# A nanobody against the helix and loop surface of acyl carrier protein

The binder, a nanobody, covered a surface of an actinomycete acyl carrier protein made up mainly of one helix face and the loop that follows it. Nonpolar side chains lay there alongside small polar and acidic ones.

Target sequence: MEREEVVTALEKALTEVLDQPVHDLKGDTRLFEDLHLDSTTALETLMALEDTIGLEVDPEELDADDFETVDKFTDFVLKAKA

Starting nanobody: EVQLVESGGGLVQPGGSLRLSCVGSGRVSRPHSMGWYRQAPGQEPEFLARIYTVGKIRYADSVKGRFTISRDLAKSTVYLQMDYLKPEDTAVYYCNARIFLTKEDAWGQGTQVTVSS

Predicted starting complex, target first:
Amino acid sequence: MEREEVVTALEKALTEVLDQPVHDLKGDTRLFEDLHLDSTTALETLMALEDTIGLEVDPEELDADDFETVDKFTDFVLKAKA
Amino acid sequence: EVQLVESGGGLVQPGGSLRLSCVGSGRVSRPHSMGWYRQAPGQEPEFLARIYTVGKIRYADSVKGRFTISRDLAKSTVYLQMDYLKPEDTAVYYCNARIFLTKEDAWGQGTQVTVSS
């Protein structure tokens, strides 16, 4: 799975979870600070990705650093899908 | 403050069943997950099962097929059904609640389960 595919899936999940358009994410975009996620919406985003791209992860395997930026989250997703 | 209260422990014969309950109360932020752990004397705590508000469930391999976690959202209660109990299941059983991506969690006081004839 390519990085661009992960970012596209993330944009769709965030659009749904945040109930507003999310597009053109950059790798250094901060998920909490810039997009105003919190722990609840972060978990919802993770579950939406499970539904769309078949991401199967133990939520206890993640921490706040994995949600720091789009790049860090994409790295986590690619590692989990490998 | 988060307050968790376990109940349902007790003495049961080998091969028997028990159902533990954990009720959250007080000024509880809505936890993202609740789980069960146990600790026998002289041992480290052992993870058993966890259920997430989004419905995902995890079990430790050691209890798959014998233990079932469930919840009643209306009652803010999580259950652990324990079947085919063995003397090795003897321990204090703890309920835990967590917020996703934080190290903040809450623990109950524990309930004793003793499996012996």

All structures and changes in binding described here were predicted, and none was measured. Numbering runs sequentially along each chain and follows no antibody convention. Each step applied one or two swaps to the best design so far, called the current lead, and was compared with it.

## CDR2 beside the target's loop

Step 1. The Lys56Arg variant was built from the starting design and was predicted to bind about as well. Lys56 had rested against target Pro59, whereas the arginine could not be placed with confidence. Keeping a long, positive side chain may explain the tolerance. The starting design remained the current lead.

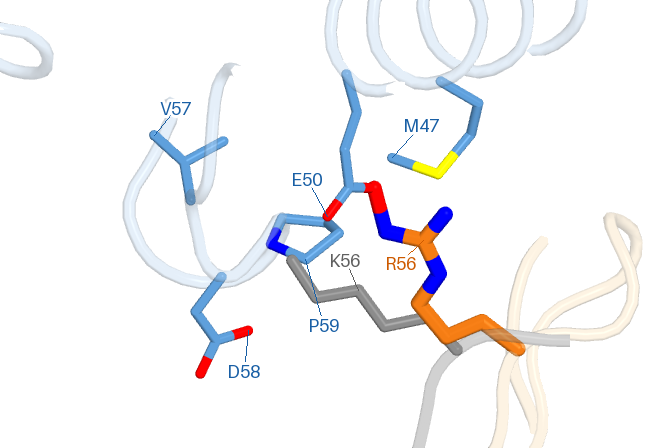
Lys56Arg near target Met47, Glu50 and Pro59, with the old side chain gray, the new one orange and target residues blue. The close-ups each come from a single predicted structure, whose polar contacts are dashed; the description keeps to bonds found in a majority of the models.

Step 2. Carrying Tyr52Leu, the binder was predicted to bind worse than the current lead. Tyr52 had leaned on target Pro59 and hydrogen-bonded to target Glu60. Leucine, whose position was uncertain, has neither a flat ring nor a hydroxyl, and either absence could have mattered. Tyrosine stayed.

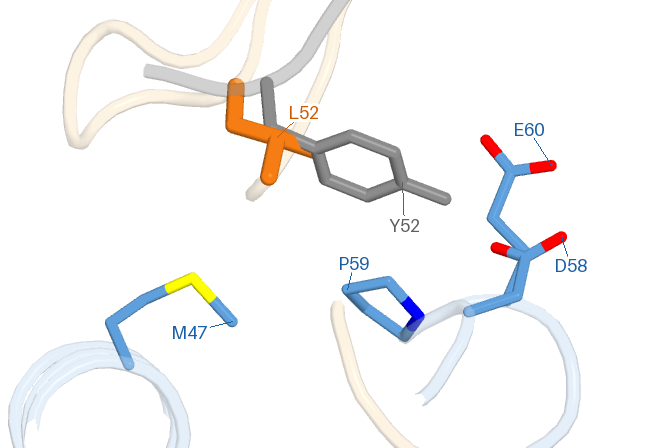
Tyr52Leu with target Met47, Asp58, Pro59 and Glu60.

## CDR3 and the nonpolar patch

Step 3. For Phe100Ile+Leu101Ile, the predicted outcome was a loss of affinity. Phe100 had sat among target Ala42, Leu43, Leu46, Pro59 and Phe67, its backbone hydrogen-bonded to target Ser39. Leu101 had touched target Phe32, Leu62, Asp63 and Phe67. Neither isoleucine was reliably placed. Branching next to the backbone may have suited this patch poorly, but the two effects could not be separated, and both swaps were dropped.

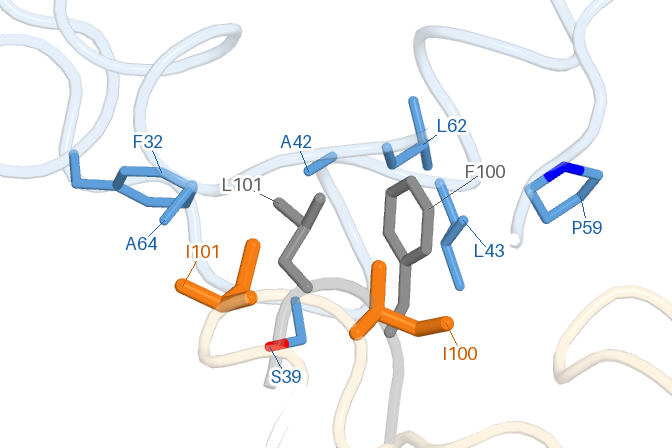
Phe100Ile+Leu101Ile with target Phe32, Ser39, Leu43, Pro59 and Leu62.

Step 4. Given Phe100Lys, the binder was expected to bind the target worse. The model offered no dependable contacts to replace those of the ring. Lysine would bring a charge into nonpolar surroundings, where shedding its water would probably be costly. The current lead stood.

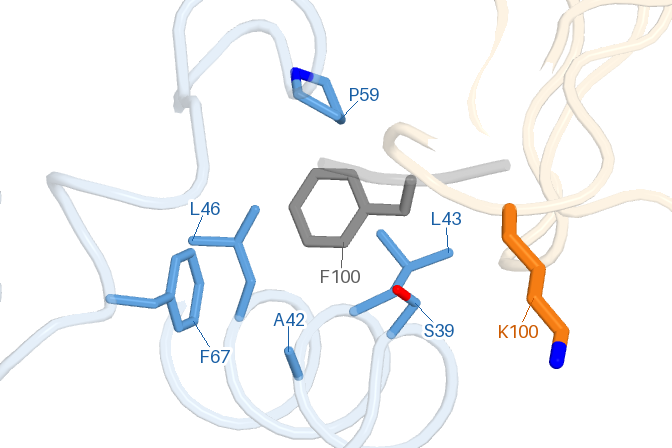
Phe100Lys laid onto the earlier pose, with target Ala42, Leu43, Leu46 and Phe67.

Step 5. Arg98His+Phe100Val, assessed against the target, gave a computed loss in affinity. Arg98 had formed a salt bridge with target Glu60, and neither new residue had a clear position. Histidine is mostly uncharged and valine is much smaller than phenylalanine, so the loss could have come from charge, packing or both. The pair was set aside.

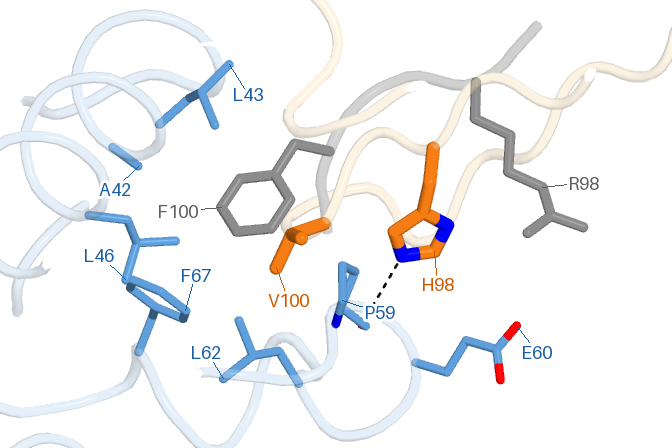
Arg98His+Phe100Val with target Leu43, Leu46, Pro59, Glu60 and Phe67.

## CDR1 and CDR2 along the helix and loop

Step 6. Built from the current lead, His32Asn+Arg58Ser was predicted to be the stronger binder. His32 had touched target Ser39, Thr40 and Leu43, with a hydrogen bond to Thr40. Asn32 bonded to Ser39 instead and still met Leu43. Binder Ser58 made a hydrogen bond to target Asp58 in place of the arginine's packing and salt bridge. Short polar groups may have fitted these sites more easily, though neither swap could be credited alone. Both were carried forward.

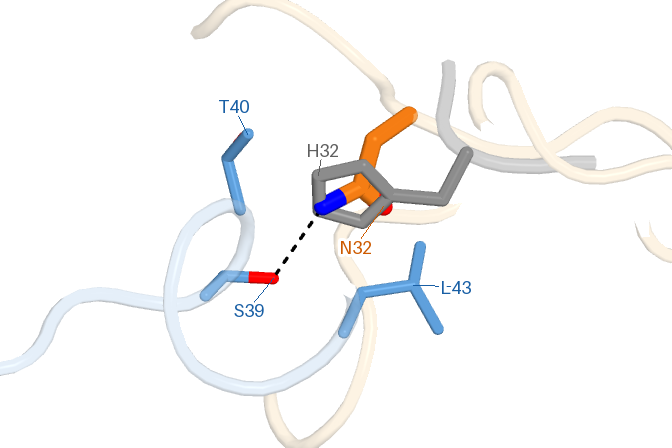
His32Asn with target Ser39, Thr40 and Leu43.

Step 7. With Val54Leu, modelled binding was far worse than for the current lead. Val54 had lain against target Leu43 and Met47, and the leucine's placement was unresolved. Since both residues are nonpolar, the likely difficulty was leucine's extra length or different branching. Valine was retained.

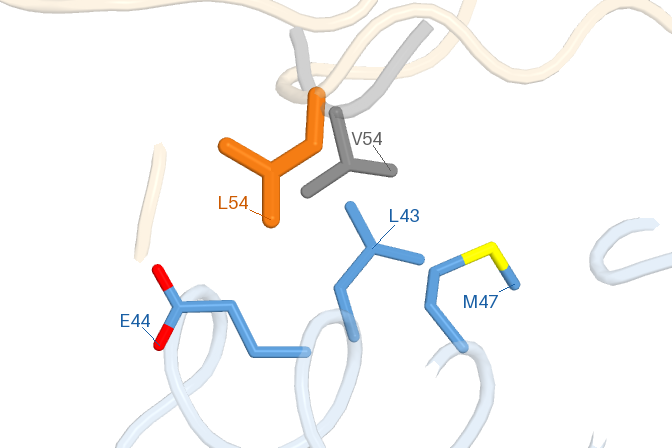
Val54Leu laid onto the earlier pose, with target Leu43, Glu44 and Met47.

Step 8. The prediction for Tyr52Phe was a loss of affinity. In the current lead, Tyr52 touched target Leu43 and Pro59. Phenylalanine preserved both contacts but lost the hydrogen bond to target Glu60. The residues differ only by a hydroxyl, which suggested that this bond contributed in its own right. The swap was dropped.

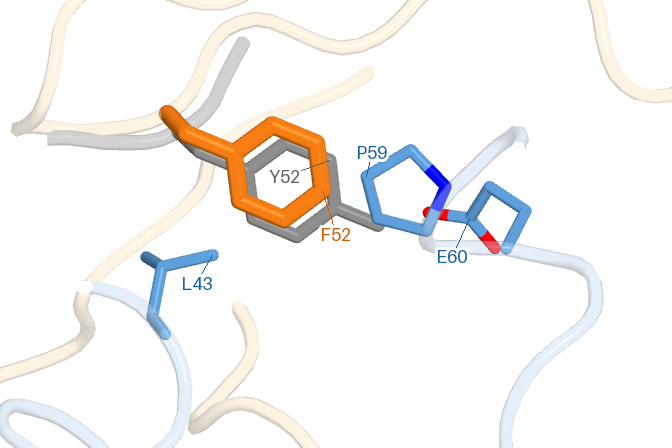
Tyr52Phe with target Leu43, Pro59 and Glu60.

Step 9. Once given Arg50Ile, the binder was expected to bind far worse. Arg50 had lain against target Glu60 and formed a salt bridge with it, while the isoleucine could not be located reliably. A short nonpolar side chain presumably left that carboxylate without its positive partner. Arginine stayed.

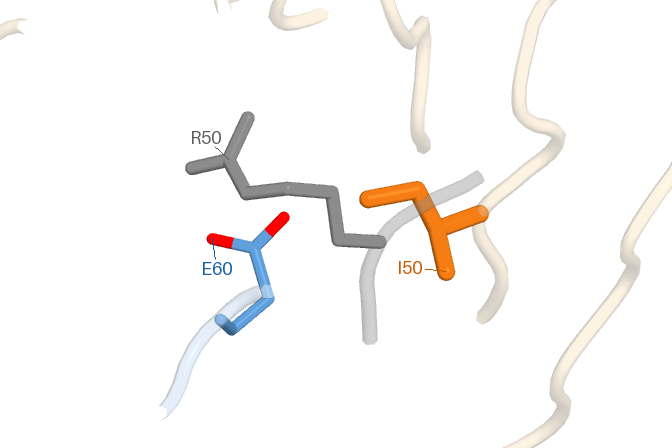
Arg50Ile with target Glu60.

Step 10. Tyr52His, evaluated against the target, showed a large predicted loss in affinity and was discarded. No trustworthy geometry emerged for histidine. It can form hydrogen bonds, but its smaller, more polar ring may have been unable to cover target Leu43 and Pro59 while reaching Glu60, as tyrosine had.

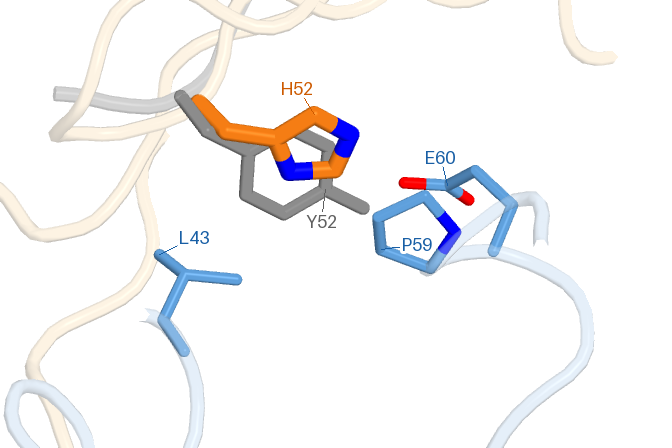
Tyr52His laid onto the earlier pose, with target Leu43, Pro59 and Glu60.

## The binder loops around target Leu43

Step 11. The Phe100Met variant, made from the current lead, was computed to be a much weaker binder. Phe100 by now touched target Leu62 as well as its earlier partners, whereas methionine's contacts were uncertain. Nonpolar character alone was apparently insufficient, perhaps because a flexible chain could not reproduce a broad, rigid ring. Phenylalanine was kept.

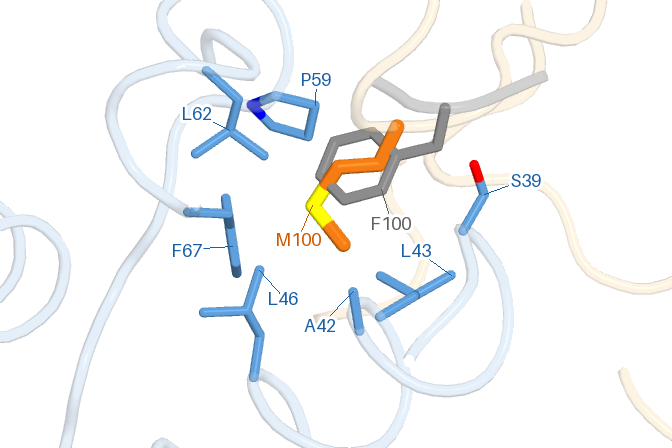
Phe100Met with target Ala42, Leu43, Leu46, Pro59, Leu62 and Phe67.

Step 12. Carrying Asn32Phe, the binder was predicted to bind far worse than the current lead. Asn32 had hydrogen-bonded to target Ser39 and touched target Leu43. The new ring, which had no settled position, could not supply that bond and may also have crowded the helix. Asparagine remained.

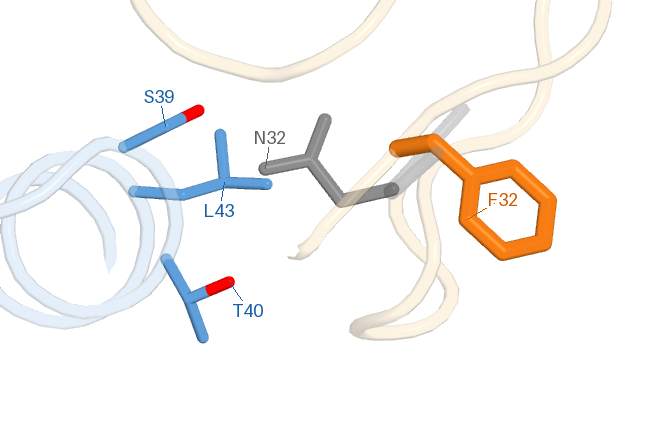
Binder Asn32Phe laid onto the earlier pose, with target Ser39, Thr40 and Leu43.

Step 13. For Val54Ala, the computed outcome was a large loss of affinity. Alanine was not confidently placed and was probably too short to maintain valine's contacts with target Leu43 and Met47. Together with the leucine result, this suggested a narrow size preference. The current lead was unchanged.

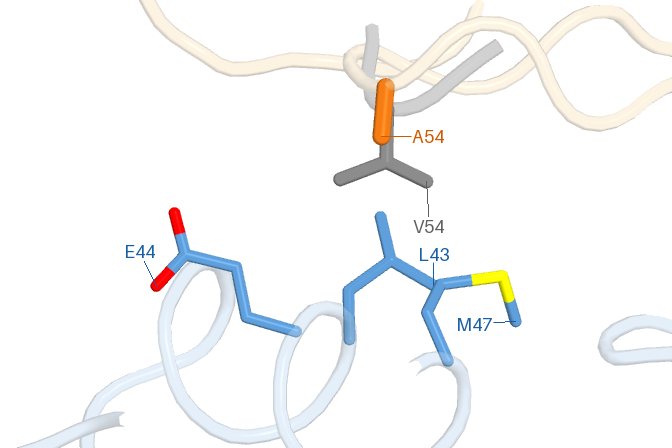
Val54Ala laid onto the earlier pose, with target Leu43, Glu44 and Met47.

Step 14. Given Pro31Tyr, the binder was expected to bind the target better. Neither residue made a consistent contact with the target, so contacts did not explain the gain. Removing proline's backbone constraint may have let CDR1 settle differently. This variant became the current lead.

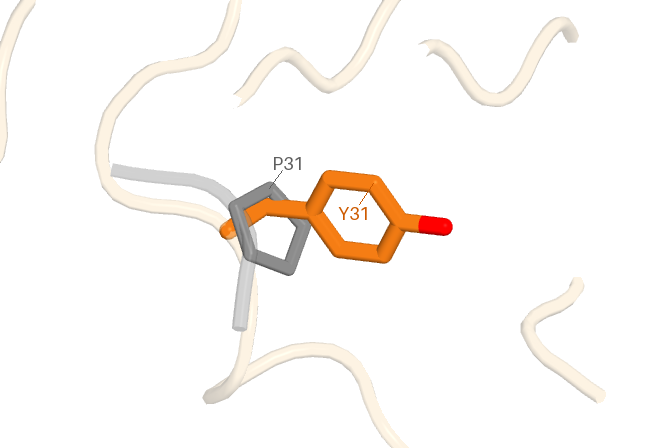
Pro31Tyr, with no target residue close enough to be drawn.

Step 15. Phe100Pro, modelled against the target, gave a large loss in affinity and was not kept. The proline's position was uncertain. Its small ring was unlikely to span the patch from target Ala42 to Phe67, and its constrained backbone may have disturbed the hydrogen bond to target Ser39.

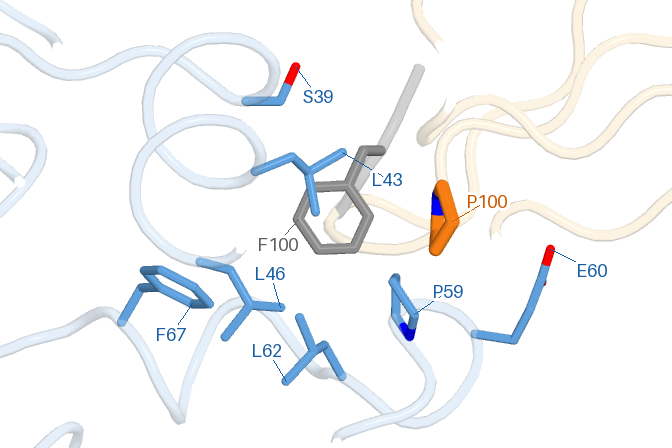
Phe100Pro with target Ser39, Leu43, Leu46, Pro59 and Phe67.

## CDR3, CDR2 and their polar neighbours

Step 16. The Arg98Gly variant was built from the current lead and was predicted to be the stronger binder. Although Arg98 had paired with target Glu60 at the start, it no longer had a stable target contact, and glycine made none either. Elsewhere, binder Tyr52 lost a hydrogen bond to the backbone of Glu60. These contacts did not account for the gain, though less bulk or a freer CDR3 backbone might have helped. The swap was carried forward.

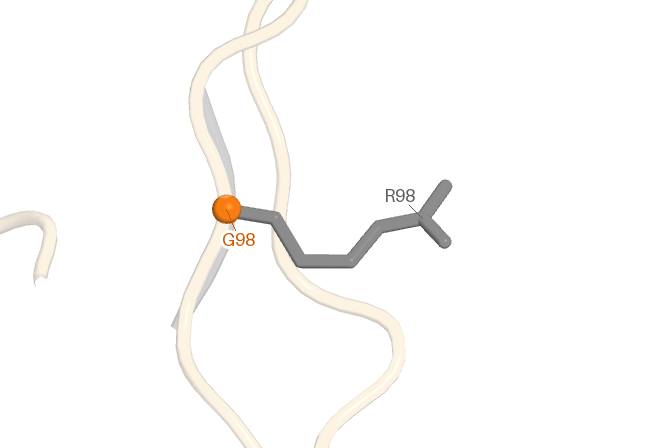
Arg98Gly, with no target residue near enough to be shown.

Step 17. With Phe100Val alone, predicted binding was worse than for the current lead. Valine kept the backbone hydrogen bond to target Ser39 and the contact with Leu43, but lost target Ala42, Leu46, Pro59, Leu62 and Phe67. Binder Leu101 also left target Asp63, while Tyr52 regained its bond to the target's Glu60 backbone. The missing packing apparently outweighed that recovered bond, and the swap was dropped.

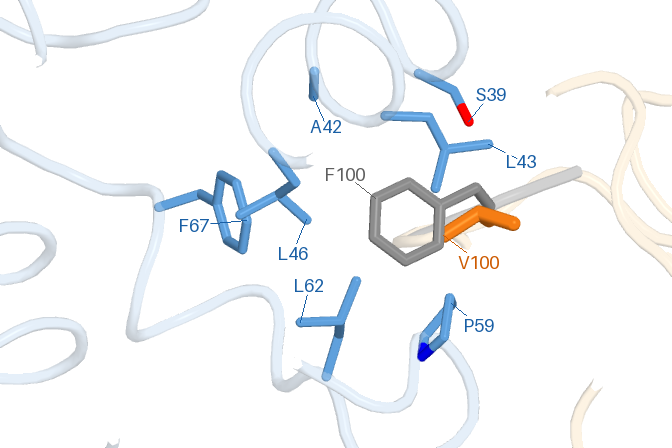
Phe100Val with target Ser39, Leu43, Leu46, Leu62 and Phe67.

Step 18. The prediction for Ile99Asp was a large loss of affinity. Ile99 had only grazed target Ser39, whereas aspartate hydrogen-bonded to it. Binder Leu101 gained a backbone bond to that serine and contacts with it and target Ala64, but left target Leu62. Binder Phe100 lost its backbone bond to Ser39, and Asn32 came away from target Leu43. The new bonds seemed to come at the price of a shifted CDR3. Isoleucine stayed.

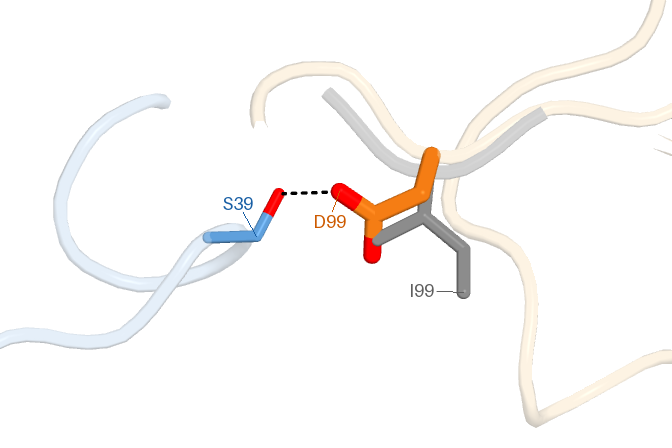
Ile99Asp with target Ser39.

Step 19. Given Val54Asp+Ser58Gln, the binder was expected to bind far worse. Val54 had met target Leu43 and Met47, while Ser58 had bonded to target Asp58 and touched Glu60. Neither replacement could be placed securely. Aspartate would put a negative charge against nonpolar residues near target Glu44, and glutamine may have been too long, but their shares of the loss were unknown. Neither was kept.

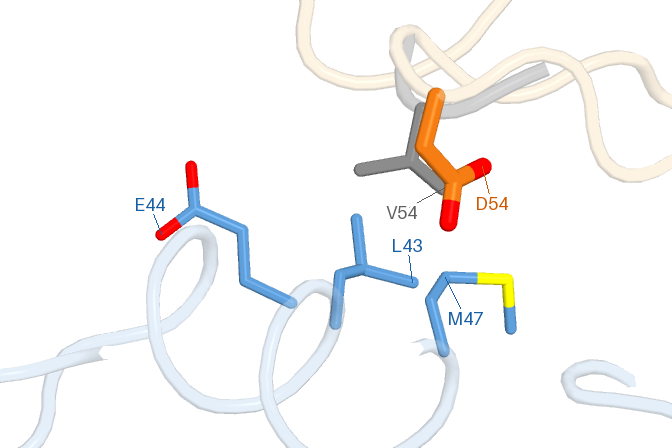
Val54Asp laid onto the earlier pose, with target Leu43, Glu44 and Met47.

## The whole interface

The best design was the lead from step 16, carrying Pro31Tyr+His32Asn+Arg58Ser+Arg98Gly. It was predicted to bind far better than the starting nanobody, and its interface was modelled with confidence.

Final sequence: EVQLVESGGGLVQPGGSLRLSCVGSGRVSRYNSMGWYRQAPGQEPEFLARIYTVGKISYADSVKGRFTISRDLAKSTVYLQMDYLKPEDTAVYYCNAGIFLTKEDAWGQGTQVTVSS

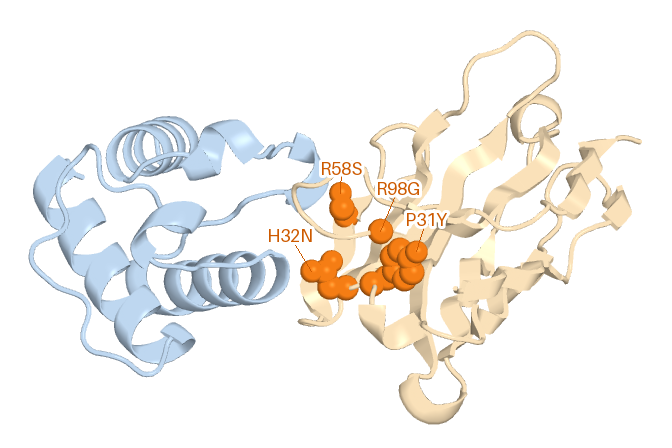
The final complex, with the target pale blue, the binder pale orange and side chains that differ from the start as orange spheres.

The predictions favored a binder that set a broad aromatic ring against the target's nonpolar patch. Phe100 covered target Ala42, Leu43, Leu46, Pro59, Leu62 and Phe67, and every variant that replaced it fared worse. Leu101 extended this coverage to target Phe32, although it was never changed alone. Against target Leu43 and Met47, binder position 54 favored a nonpolar side chain the size of valine.

Around that patch, the predictions favored polar partners of suitable length. Target Glu60 was best served by a positive Arg50 and by Tyr52 with both its ring and its hydroxyl. The compact Asn32 and Ser58 were favored as a pair, the former finally bonding to target Ser39 and Thr40 and the latter to target Asp58. Binder Lys56 ended in a salt bridge with target Glu50, and arginine had been tolerated there in the starting design. Binder Tyr31 and Gly98 helped without steady target contacts, possibly through loop shape.

The changes to avoid, by these predictions, were smaller, flexible or charged replacements for Phe100, a larger or smaller side chain at 54, a bulky ring at 32, an aspartate at 99, and removal of the groups that Arg50 and Tyr52 offered to target Glu60.